# A helical minibinder against a YdhG-like domain protein

A single glutamate stands out on this target surface, on a strand whose neighbourhood is otherwise rich in lysine, arginine and aromatic side chains. It belongs to the YdhG-like domain-containing protein from Flavobacteriia. The binder is an 80-residue minibinder that makes nearly all its contacts through its first helix. Everything here, structures and binding effects alike, is computed; nothing was measured.

Target sequence: MSTPIFPPNRPFTKKRCFEWRAFIRTQCPNAEEVISYGMPAFKETKVLVYYEAFKNHVGFYPTAAPIVRFEEELKASGLTFSKGAVQLPLTGVWPEALLIQMIAYRQEVAGVKVLRS

Starting binder sequence: PSLVERLEILIDQIQTRIDEAQVLQDNTEGKIQDVRLSQPVDNDLIAAYKRIYGALEEIERGFQELKAIVEGMLAEAKAQ

Predicted structure:
């Protein structure tokens, strides 16, 4: 366990986590920020994404569907990922276009209503 | 709502639980990795997180099995 989310000797992690939070907020302007399972999260009708700061990365949790959909792009980006998580490095430039696509896809899957008038 | 609509809603609810279990599994692995970076490494805490990870795998498996049952029910309802 990291002792705090933002340990005093890791100010870079804290800054990156705030940058990530701000980024998600621009992509999910109507989402409520909540704590779910002890993680900060963005919720509309259901939680869209979770995130959490770790010692060496920020964990981005868009759930499995966006990760499956964009697996080849994630491989090409060099990001480490798993079935429910993408690890965002604390340095360098994020692949913002890919992350935007993943968040948009998550919104579609989570918020798609089958109803159409 | 029709039986088909009710079953579709239930499948979506089950899928939400599966998604959450997978997120929690990966989050637990992240916590394990942070503990491994500590000095000294707390092996008892790692073992506890590994037990939590395994419990989450069991929870996910249960919801996957339930989803399969309800999907079968949905297919049957659509064939009516």
């Amino acid at each position: 366990m990291s002792t705090p989310i933002f340990p005093p000797n890791r100010p870079f992690t804290k800054k990156r986590c705030f940058e990530w939070r701000a980024f998600i907020r621009t992509q999910c302007p109507n989402a409520e920020e909540v704590i779910s399972y002890g993680m900060p999260a963005f919720k509309e009708t259901k939680v869209l994404v979770y995130y959490e700061a770790f010692k060496n990365h920020v964990g981005f949790y868009p759930t499995a569907a966006p990760i499956v959909r964009f697996e080849e792009e994630l491989k090409a980006s060099g990001l480490t990922f798993s079935k429910g998580a993408v690890q965002l490095p604390l340095t360098g430039v994020w692949p913002e276009a890919l992350l935007i696509q993943m968040i948009a896809y998550r919104q579609e899957v989570a918020g798609v209503k089958v109803l159409r008038s | 709502p029709s039986l088909v609509e009710r079953l579709e809603i239930l499948i979506d609810q089950i899928q939400t639980r599966i998604d959450e279990a997978q997120v929690l599994q990966d989050n637990t692995e992240g916590k394990i990795q942070d503990v491994r970076l500590s000095q000294p490494v707390d092996n008892d805490l790692i073992a506890a997180y590994k037990r939590i990870y395994g419990a989450l795998e069991e929870i996910e498996r249960g919801f996957q099995e339930l989803k399969a049952i309800v999907e079968g029910m949905l297919a049957e309802a659509k064939a009516q």

The glutamate is E52, and binder K31 forms a salt bridge with it. Further along helix 1, D12 pairs with target K46, N27 reaches M39, E52 and Y61, and D34 meets the loop at F54 and K55. From helix 2, only E60 contributes, through a salt bridge with target K83. The starting design is the first running best.

## 1. E20->M + N27->S + Y49->N

In helix 1, E20 hydrogen-bonds to and packs against target Y37, while N27 packs on M39 and Y61 and hydrogen-bonds to E52 and Y61. Y49, in helix 2, has no steady target contact. The three changes were evaluated together for their effect on binding, and the predicted call is neutral; the running best stays. M20 still packs on Y37, and S27 keeps only the bond to E52. The lost polar contacts are apparently affordable in this combination.

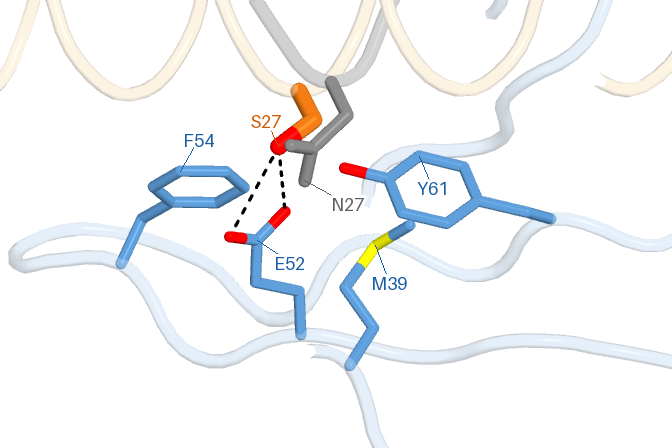
Close-up of N27->S, with the old side chain in gray, the new one in orange and target residues M39, E52, F54 and Y61 in blue. Dashes in these pictures mark polar contacts in a single prediction; only those that persist from model to model count as bonds in the text.

## 2. D26->E + D34->N + L37->P

All three positions lie in helix 1. D26 packs on target Y61, G84 and A85 and hydrogen-bonds to S82 and to the backbone of G84 and A85. D34 packs on F54 and K55 and shares backbone hydrogen bonds with K55, on which L37 also packs. According to the structural model, this variant greatly decreases binding to the target, and it is set aside. No reliable bound pose emerges, so there are no new contacts to compare. Proline commonly disrupts helices, which makes L37->P a natural suspect, though not an isolated one.

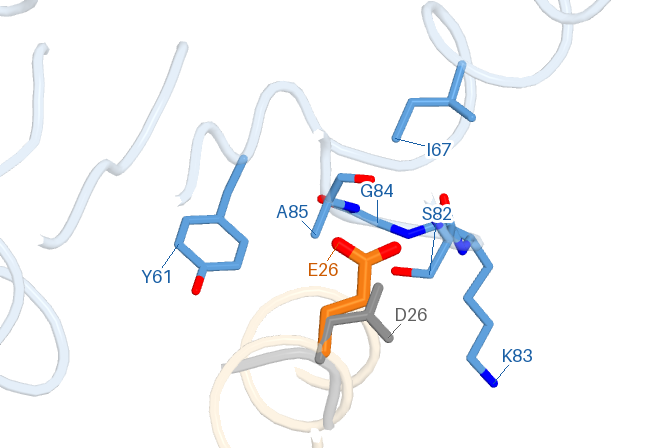
Close-up of D26->E, the variant laid onto the earlier design's pose, with target residues Y61, I67, S82, K83, G84 and A85.

## 3. D26->E + L45->S + Y49->M

D26 is changed again, now alongside L45 and Y49, two helix 2 residues without steady target contact. Scored against the running best, the variant is judged equivalent in predicted binding, and the running best is retained. E26 keeps nearly all of the aspartate's contacts, losing only the bond to the backbone of A85. Elsewhere, N27 loses its hydrogen bonds to E52 and Y61, and K31 its salt bridge with E52. Retaining the acid probably preserves the local contacts at position 26.

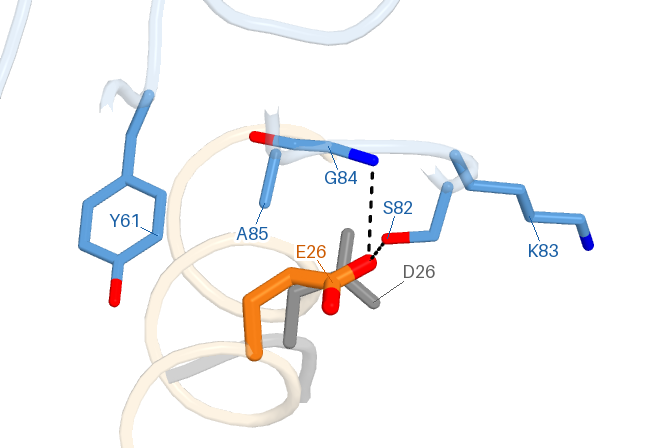
Close-up of D26->E, with target residues Y61, S82, K83, G84 and A85.

## 4. D19->N + Q25->W + G30->W

On helix 1, D19 packs on target T63, Q25 hydrogen-bonds to K83, and G30 only grazes F54. The sequence containing these changes is predicted to bind the target more loosely, so it is not adopted. N19 still packs on T63, but W25 has no steady contact. W30 packs broadly, on F54, H57, G59, Y61, A85, V86 and Q87. One possible reason is that the bulk of two tryptophans costs more than the added contact returns.

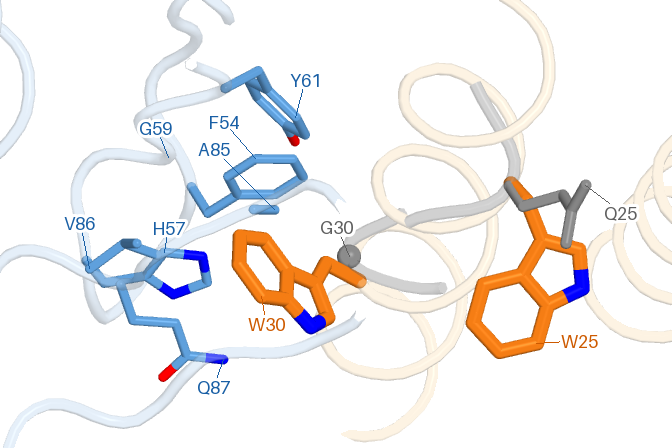
Close-up of G30->W and Q25->W, with target residues F54, H57, G59, Y61, A85, V86 and Q87.

## 5. N27->Q + K31->R + L45->P

N27 contacts M39, E52 and Y61; K31 holds the salt bridge with E52; L45, in helix 2, touches nothing steadily. What happens to predicted binding with these changes is that it goes down, and the running best is unchanged. Q27 keeps its hydrogen bond to E52 but loses Y61. R31 makes only marginal contact with E52 and F54, despite retaining the positive charge, while L37 gains packing on N56. The lost salt bridge may contribute, as may a proline within helix 2.

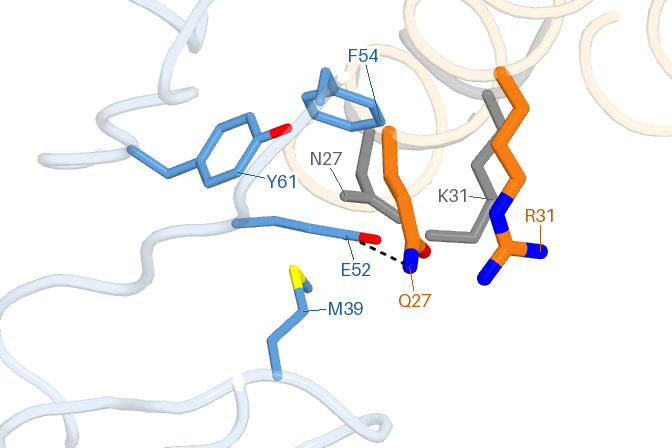
Close-up of N27->Q and K31->R, with target residues M39, E52, F54 and Y61.

## 6. D12->N + Q25->R + K31->V

D12 forms a salt bridge with target K46, Q25 hydrogen-bonds to K83, and K31 pairs with E52. From what the model says, this variant likely diminishes binding by a wide margin, and it is dropped. The complex is not placed with confidence, so its contacts cannot be read. The changes remove the charges that pair with K46 and E52 and set an arginine near K83, a plausible electrostatic penalty that cannot be divided among them.

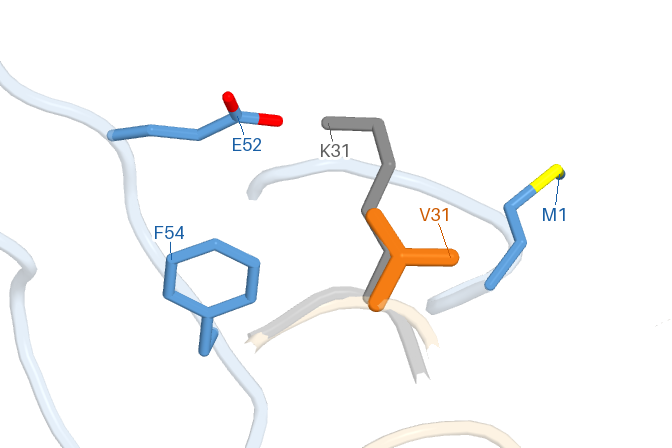
Close-up of K31->V, the variant laid onto the earlier design's pose, with target residues M1, E52 and F54.

## 7. V23->L + D26->Y + L45->W

V23 packs on target Y50, Y61 and T63. D26 packs beside it on Y61, G84 and A85 and hydrogen-bonds to S82 and the G84 and A85 backbone. L45 has no steady contact. Evaluated for its effect on binding, the variant receives a strongly unfavorable predicted call, and the running best stands. Again the modelled pose is too uncertain to interpret. Tyrosine is much larger than aspartate and lacks its charge, so it may fit poorly at position 26.

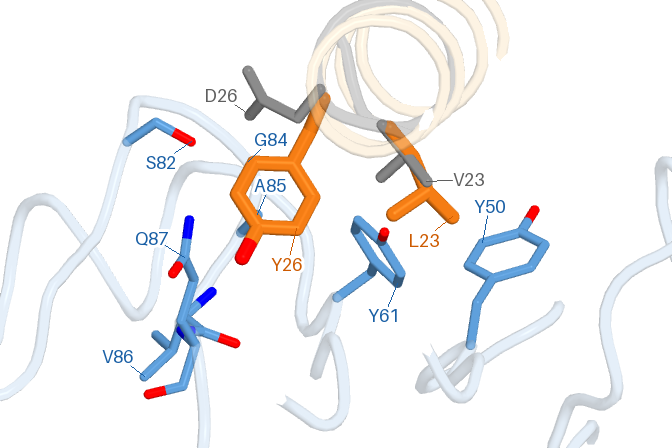
Close-up of D26->Y and V23->L, the variant laid onto the earlier design's pose, with target residues Y50, Y61, S82, G84, A85, V86 and Q87.

## 8. E29->N + E60->D + K78->E

Only E60 touches the target here, through its helix 2 salt bridge with K83; E29 in helix 1 and K78 in helix 2 have no steady contact. According to the structural model, the combined changes increase binding to the target. All three are carried forward in a new running best. D60 preserves the salt bridge, while N29 and E78 remain without steady contact. The listed contacts therefore do not explain the gain.

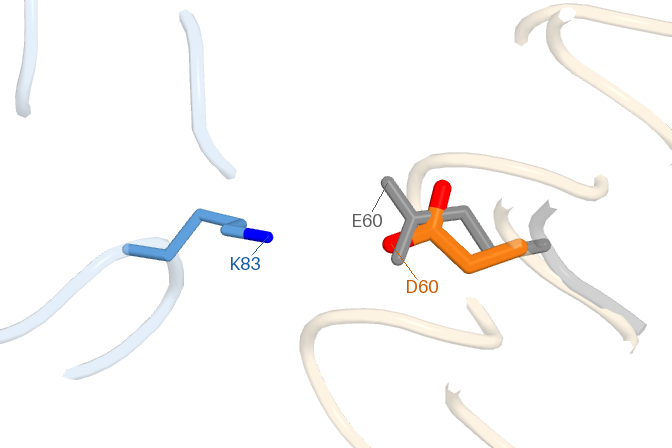
Close-up of E60->D, with target residue K83.

## 9. D12->E + Q33->M + D34->L

D12 pairs with target K46, Q33 lightly touches H57 and Q87, and D34 packs on F54 and K55 and shares backbone hydrogen bonds with K55. Scored against the running best, this variant is judged far worse in predicted binding and is discarded. Without a trustworthy pose, no replacement contacts can be assigned. Leucine cannot supply the side-chain hydrogen bond that D34 makes, a likely but unisolated part of the loss.

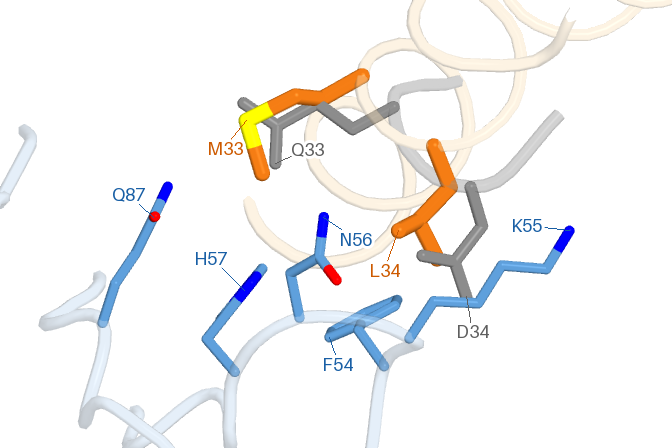
Close-up of D34->L and Q33->M, the variant laid onto the earlier design's pose, with target residues F54, K55, N56, H57 and Q87.

## 10. I9->L + Q15->E + D34->Y

I9 and Q15 have no steady target contact, whereas D34 holds the loop at F54 and K55 by packing and hydrogen bonding. The sequence containing these changes is predicted to bind the target more loosely, and the running best is kept. Y34 packs on K55 alone; L9 and E15 still make no steady contact. The lost hydrogen bonds at position 34 offer a probable reason.

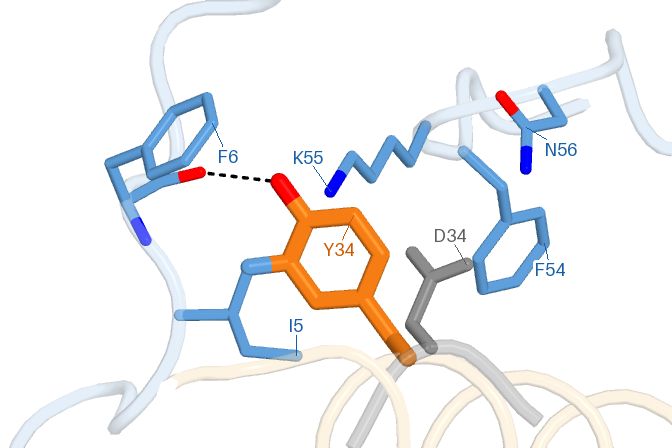
Close-up of D34->Y, with target residues I5, F6, F54, K55 and N56.

## 11. Q22->L + L24->F + Q25->E

Q22 packs on target K83, L24 packs on Y37, and Q25 now only brushes K83. What happens to predicted binding with this variant is that it stays put, as does the running best. L22 packs on A64, K83 and G84, and F24 on Y37, M39 and Y50, while E25 makes no steady contact. Elsewhere, E20 loses Y37 and D60 loses its salt bridge with K83. The added apolar contact may offset these losses.

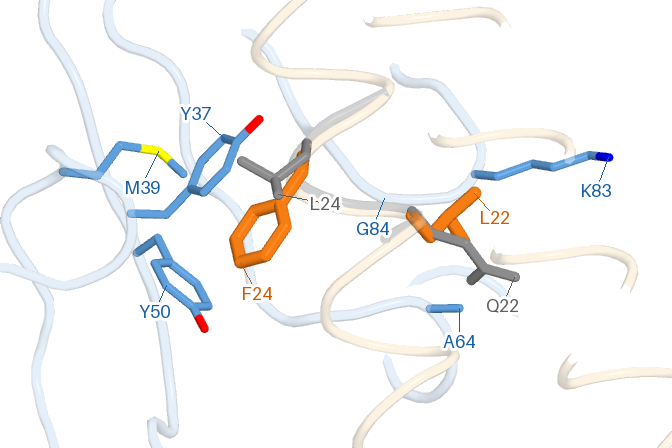
Close-up of L24->F and Q22->L, with target residues Y37, M39, Y50, A64, K83 and G84.

## 12. Q15->Y + E20->W + Q33->H

Q15 has no steady contact, E20 hydrogen-bonds to and packs on target Y37, and Q33 lightly touches H57 and Q87. From what the model says, this variant likely diminishes binding, so none of its changes is kept. W20 still packs on Y37 and gains a hydrogen bond to Y50; Y15 remains without steady contact, and H33 merely grazes N56. These contacts give no clear account of the decline.

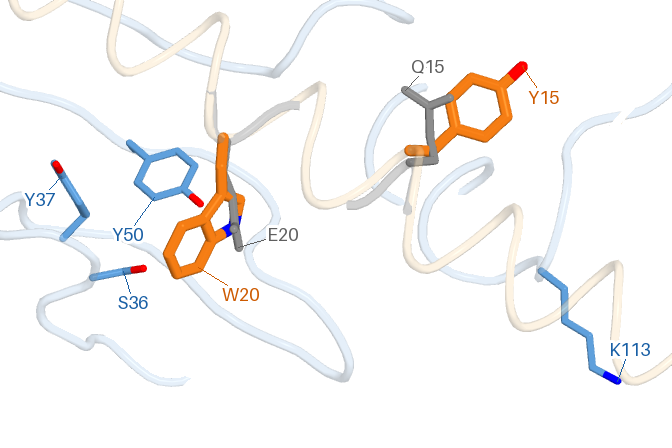
Close-up of E20->W and Q15->Y, with target residues S36, Y37, Y50 and K113.

## 13. T16->D + D26->A + L37->E

T16 lies near target K46 with little contact. D26 packs on G84 and A85 and hydrogen-bonds to S82 and the G84 and A85 backbone, while L37 packs on K55. Evaluated for its effect on binding, the variant receives a favorable predicted call, and all three changes enter the new running best. D16 packs on K46 and forms a salt bridge with it. A26 packs on Y61 and A85, and E37 hydrogen-bonds to N56 and, through its own backbone, to K55. D12 also gains a salt bridge with K113, and Q33 a hydrogen bond to Q87. Added negative charge facing lysine is a likely contributor, though the gain belongs to the combination.

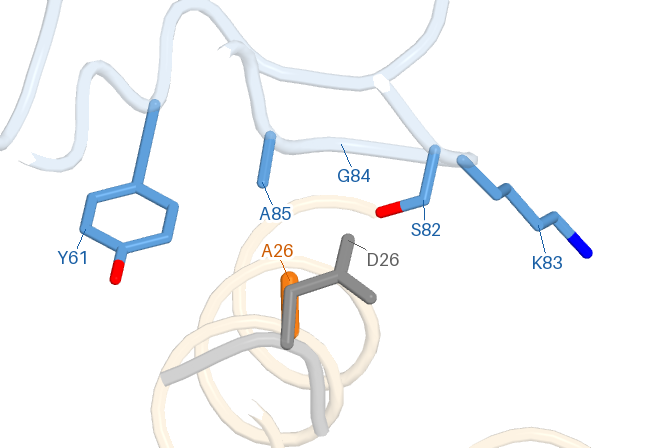
Close-up of D26->A, with target residues Y61, S82, K83, G84 and A85.

## 14. E8->D + D16->N + L24->K

E8 makes slight contact with target R116, D16 packs on and pairs with K46, and L24 packs on Y37. According to the structural model, the variant decreases binding to the target, leaving the running best in place. N16 still packs on K46 but has no salt bridge; K24 packs on Y37, and D8 has no steady contact. D19 gains a salt bridge with R106 and A26 packs on G84, but D12 loses K113. Weaker charge pairing with the target's lysines may be responsible.

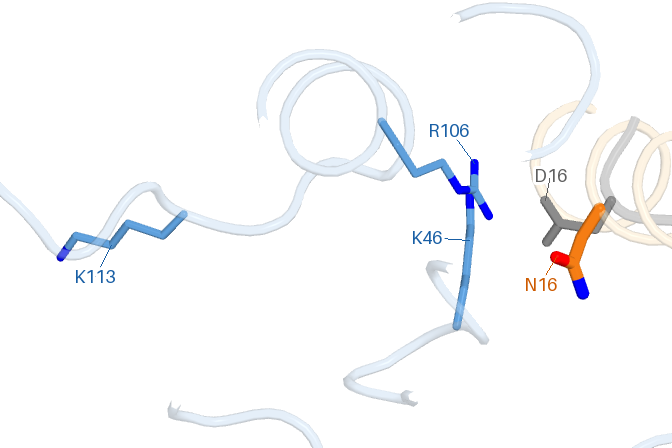
Close-up of D16->N, with target residues K46, R106 and K113.

## 15. E8->P + D12->N + E37->A

E8 grazes target R116, D12 forms salt bridges with K46 and K113, and E37 bonds to N56 and, through its backbone, to K55. Scored against the running best, the variant is judged equivalent in predicted binding, and the running best is unchanged. P8 has no steady contact and N12 barely meets K46. A37 keeps the backbone hydrogen bond and packs on K55. The nearby D16 may compensate for the charge lost at position 12.

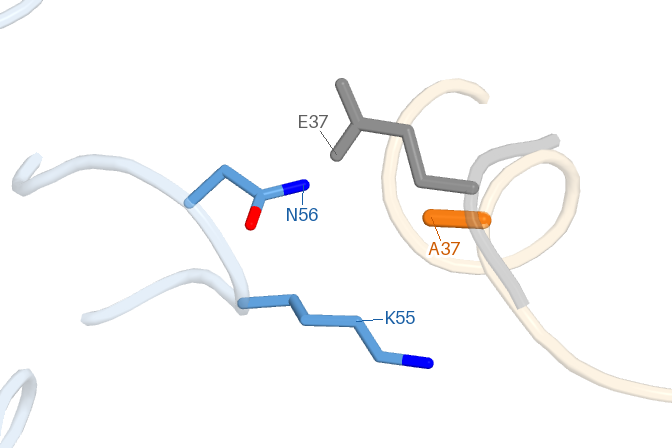
Close-up of E37->A, with target residues K55 and N56.

## 16. E8->P + L24->V + D34->E

E8 touches R116 only slightly, L24 packs on Y37, and D34 packs on F54 and K55 while its side chain hydrogen-bonds to the K55 backbone. The sequence containing these changes is predicted to bind the target with unchanged tightness, and it does not replace the running best. V24 still packs on Y37. E34 retains F54 and the K55 backbone bond and adds a salt bridge with target R10. D12 loses K113, but D19 forms a salt bridge with it, Q15 packs on it, and A26 packs on G84. Similar side-chain character at positions 24 and 34 probably explains the tolerance.

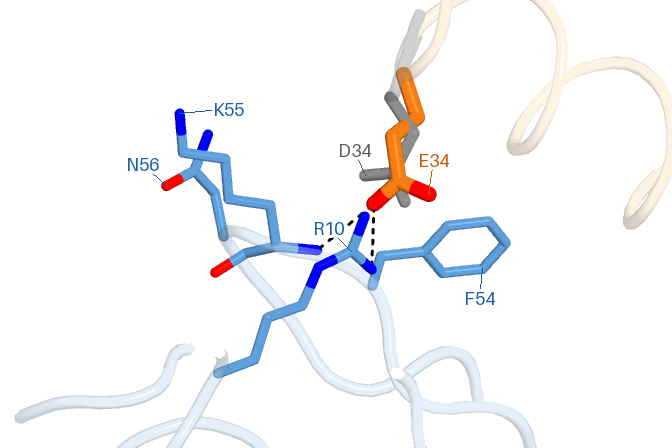
Close-up of D34->E, with target residues R10, F54, K55 and N56.

## 17. E8->A + D19->Q + A26->W

E8 barely reaches R116, D19 packs on T63, and A26 packs on Y61 and A85. What happens to predicted binding with this variant is that it goes down, and the running best remains. A8 has no steady contact, Q19 hydrogen-bonds to R106, and W26 packs on Y61, T63 and G84. V23 gains M39, but D16 no longer packs on K46, nor Q22 on K83. The bulk of tryptophan may disturb neighbouring contacts.

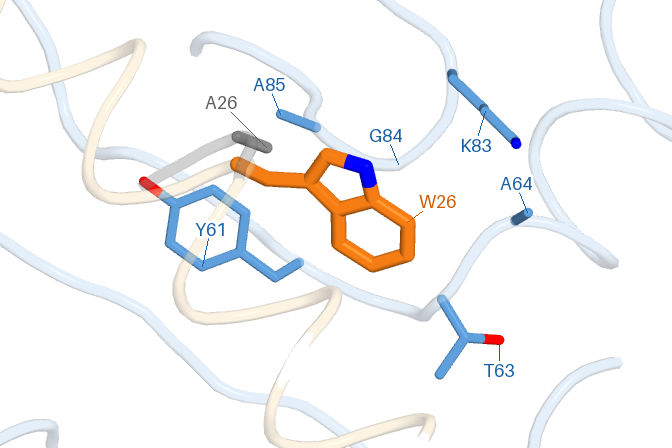
Close-up of A26->W, with target residues Y61, T63, A64, K83, G84 and A85.

## 18. E8->D + E20->Q + D34->N

E8 makes slight contact with R116, E20 hydrogen-bonds to and packs on Y37, and D34 packs on F54 and K55 and bonds to the K55 backbone. From what the model says, this variant likely has no effect on binding, and the running best is retained. D8 packs on K113 and forms salt bridges with K113 and R116; D19 gains one with R106. Meanwhile D12 loses K113 and D16 its salt bridge with K46. Q20 keeps both contacts with Y37, and N34 keeps F54 and the K55 backbone bond. A26 adds packing on G84, and K31 on F54. Redistributed charge pairing may balance out.

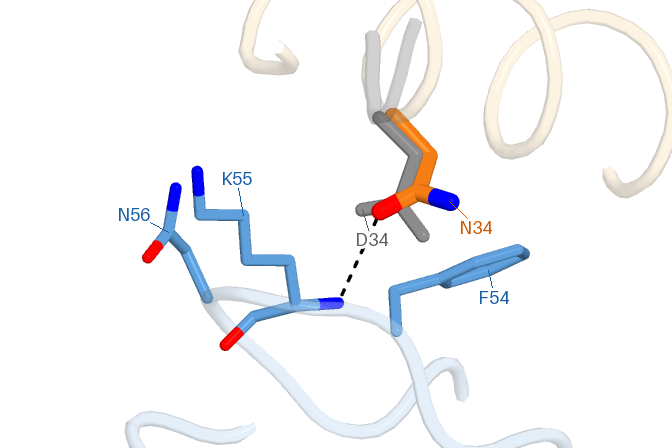
Close-up of D34->N, with target residues F54, K55 and N56.

## The overall best design

The best design is the variant from section 13. Relative to the start it carries E29->N, E60->D, K78->E, T16->D, D26->A and L37->E, and it is predicted to bind far better.

Final binder sequence: PSLVERLEILIDQIQDRIDEAQVLQANTNGKIQDVRESQPVDNDLIAAYKRIYGALEEIDRGFQELKAIVEGMLAEAEAQ

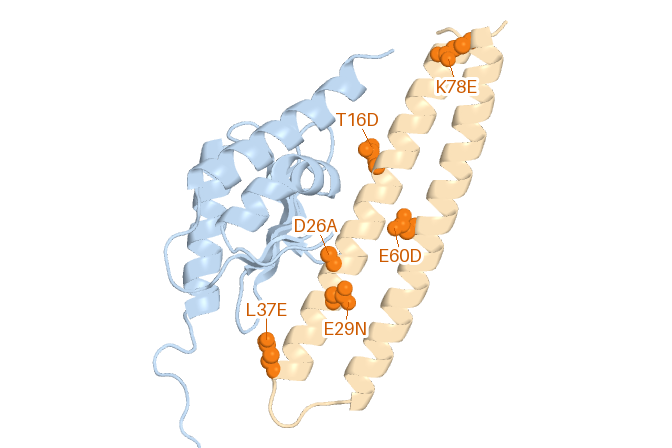
The whole final complex, with the target in pale blue, the binder in pale orange and the side chains that differ from the start as orange spheres.

## What this target wants from a binder

The predictions favor a helix that matches the target's charges at both ends of the site and fits closely between them. Near K46 and K113, acids at binder positions 12 and 16 suit the basic surface. No single pair is clearly essential: D12->N is tolerated in section 15, and the D16 salt bridge disappears in section 18 without a predicted cost. Near E52, lysine at 31 is the safest choice, since arginine and valine appear only in weaker variants, though section 3 loses this salt bridge and holds level.

In the middle, position 24 favors an apolar side chain against Y37: leucine, phenylalanine and valine all serve, while lysine appears in a weaker variant. Position 20 tolerates glutamate, glutamine or methionine. Position 26 accepts alanine or an acid, but tyrosine and tryptophan accompany losses, so bulk is best avoided there. At 27, asparagine or serine looks safer than glutamine.

Against the F54–K55 loop, position 34 favors a polar side chain that can bond to the K55 backbone. Aspartate, glutamate and asparagine can all do so, whereas leucine and tyrosine coincide with losses. Position 37 accepts glutamate or alanine; proline is a poor bet within the helix. Because the changes came in threes, these remain preferences of the model, not proven rules.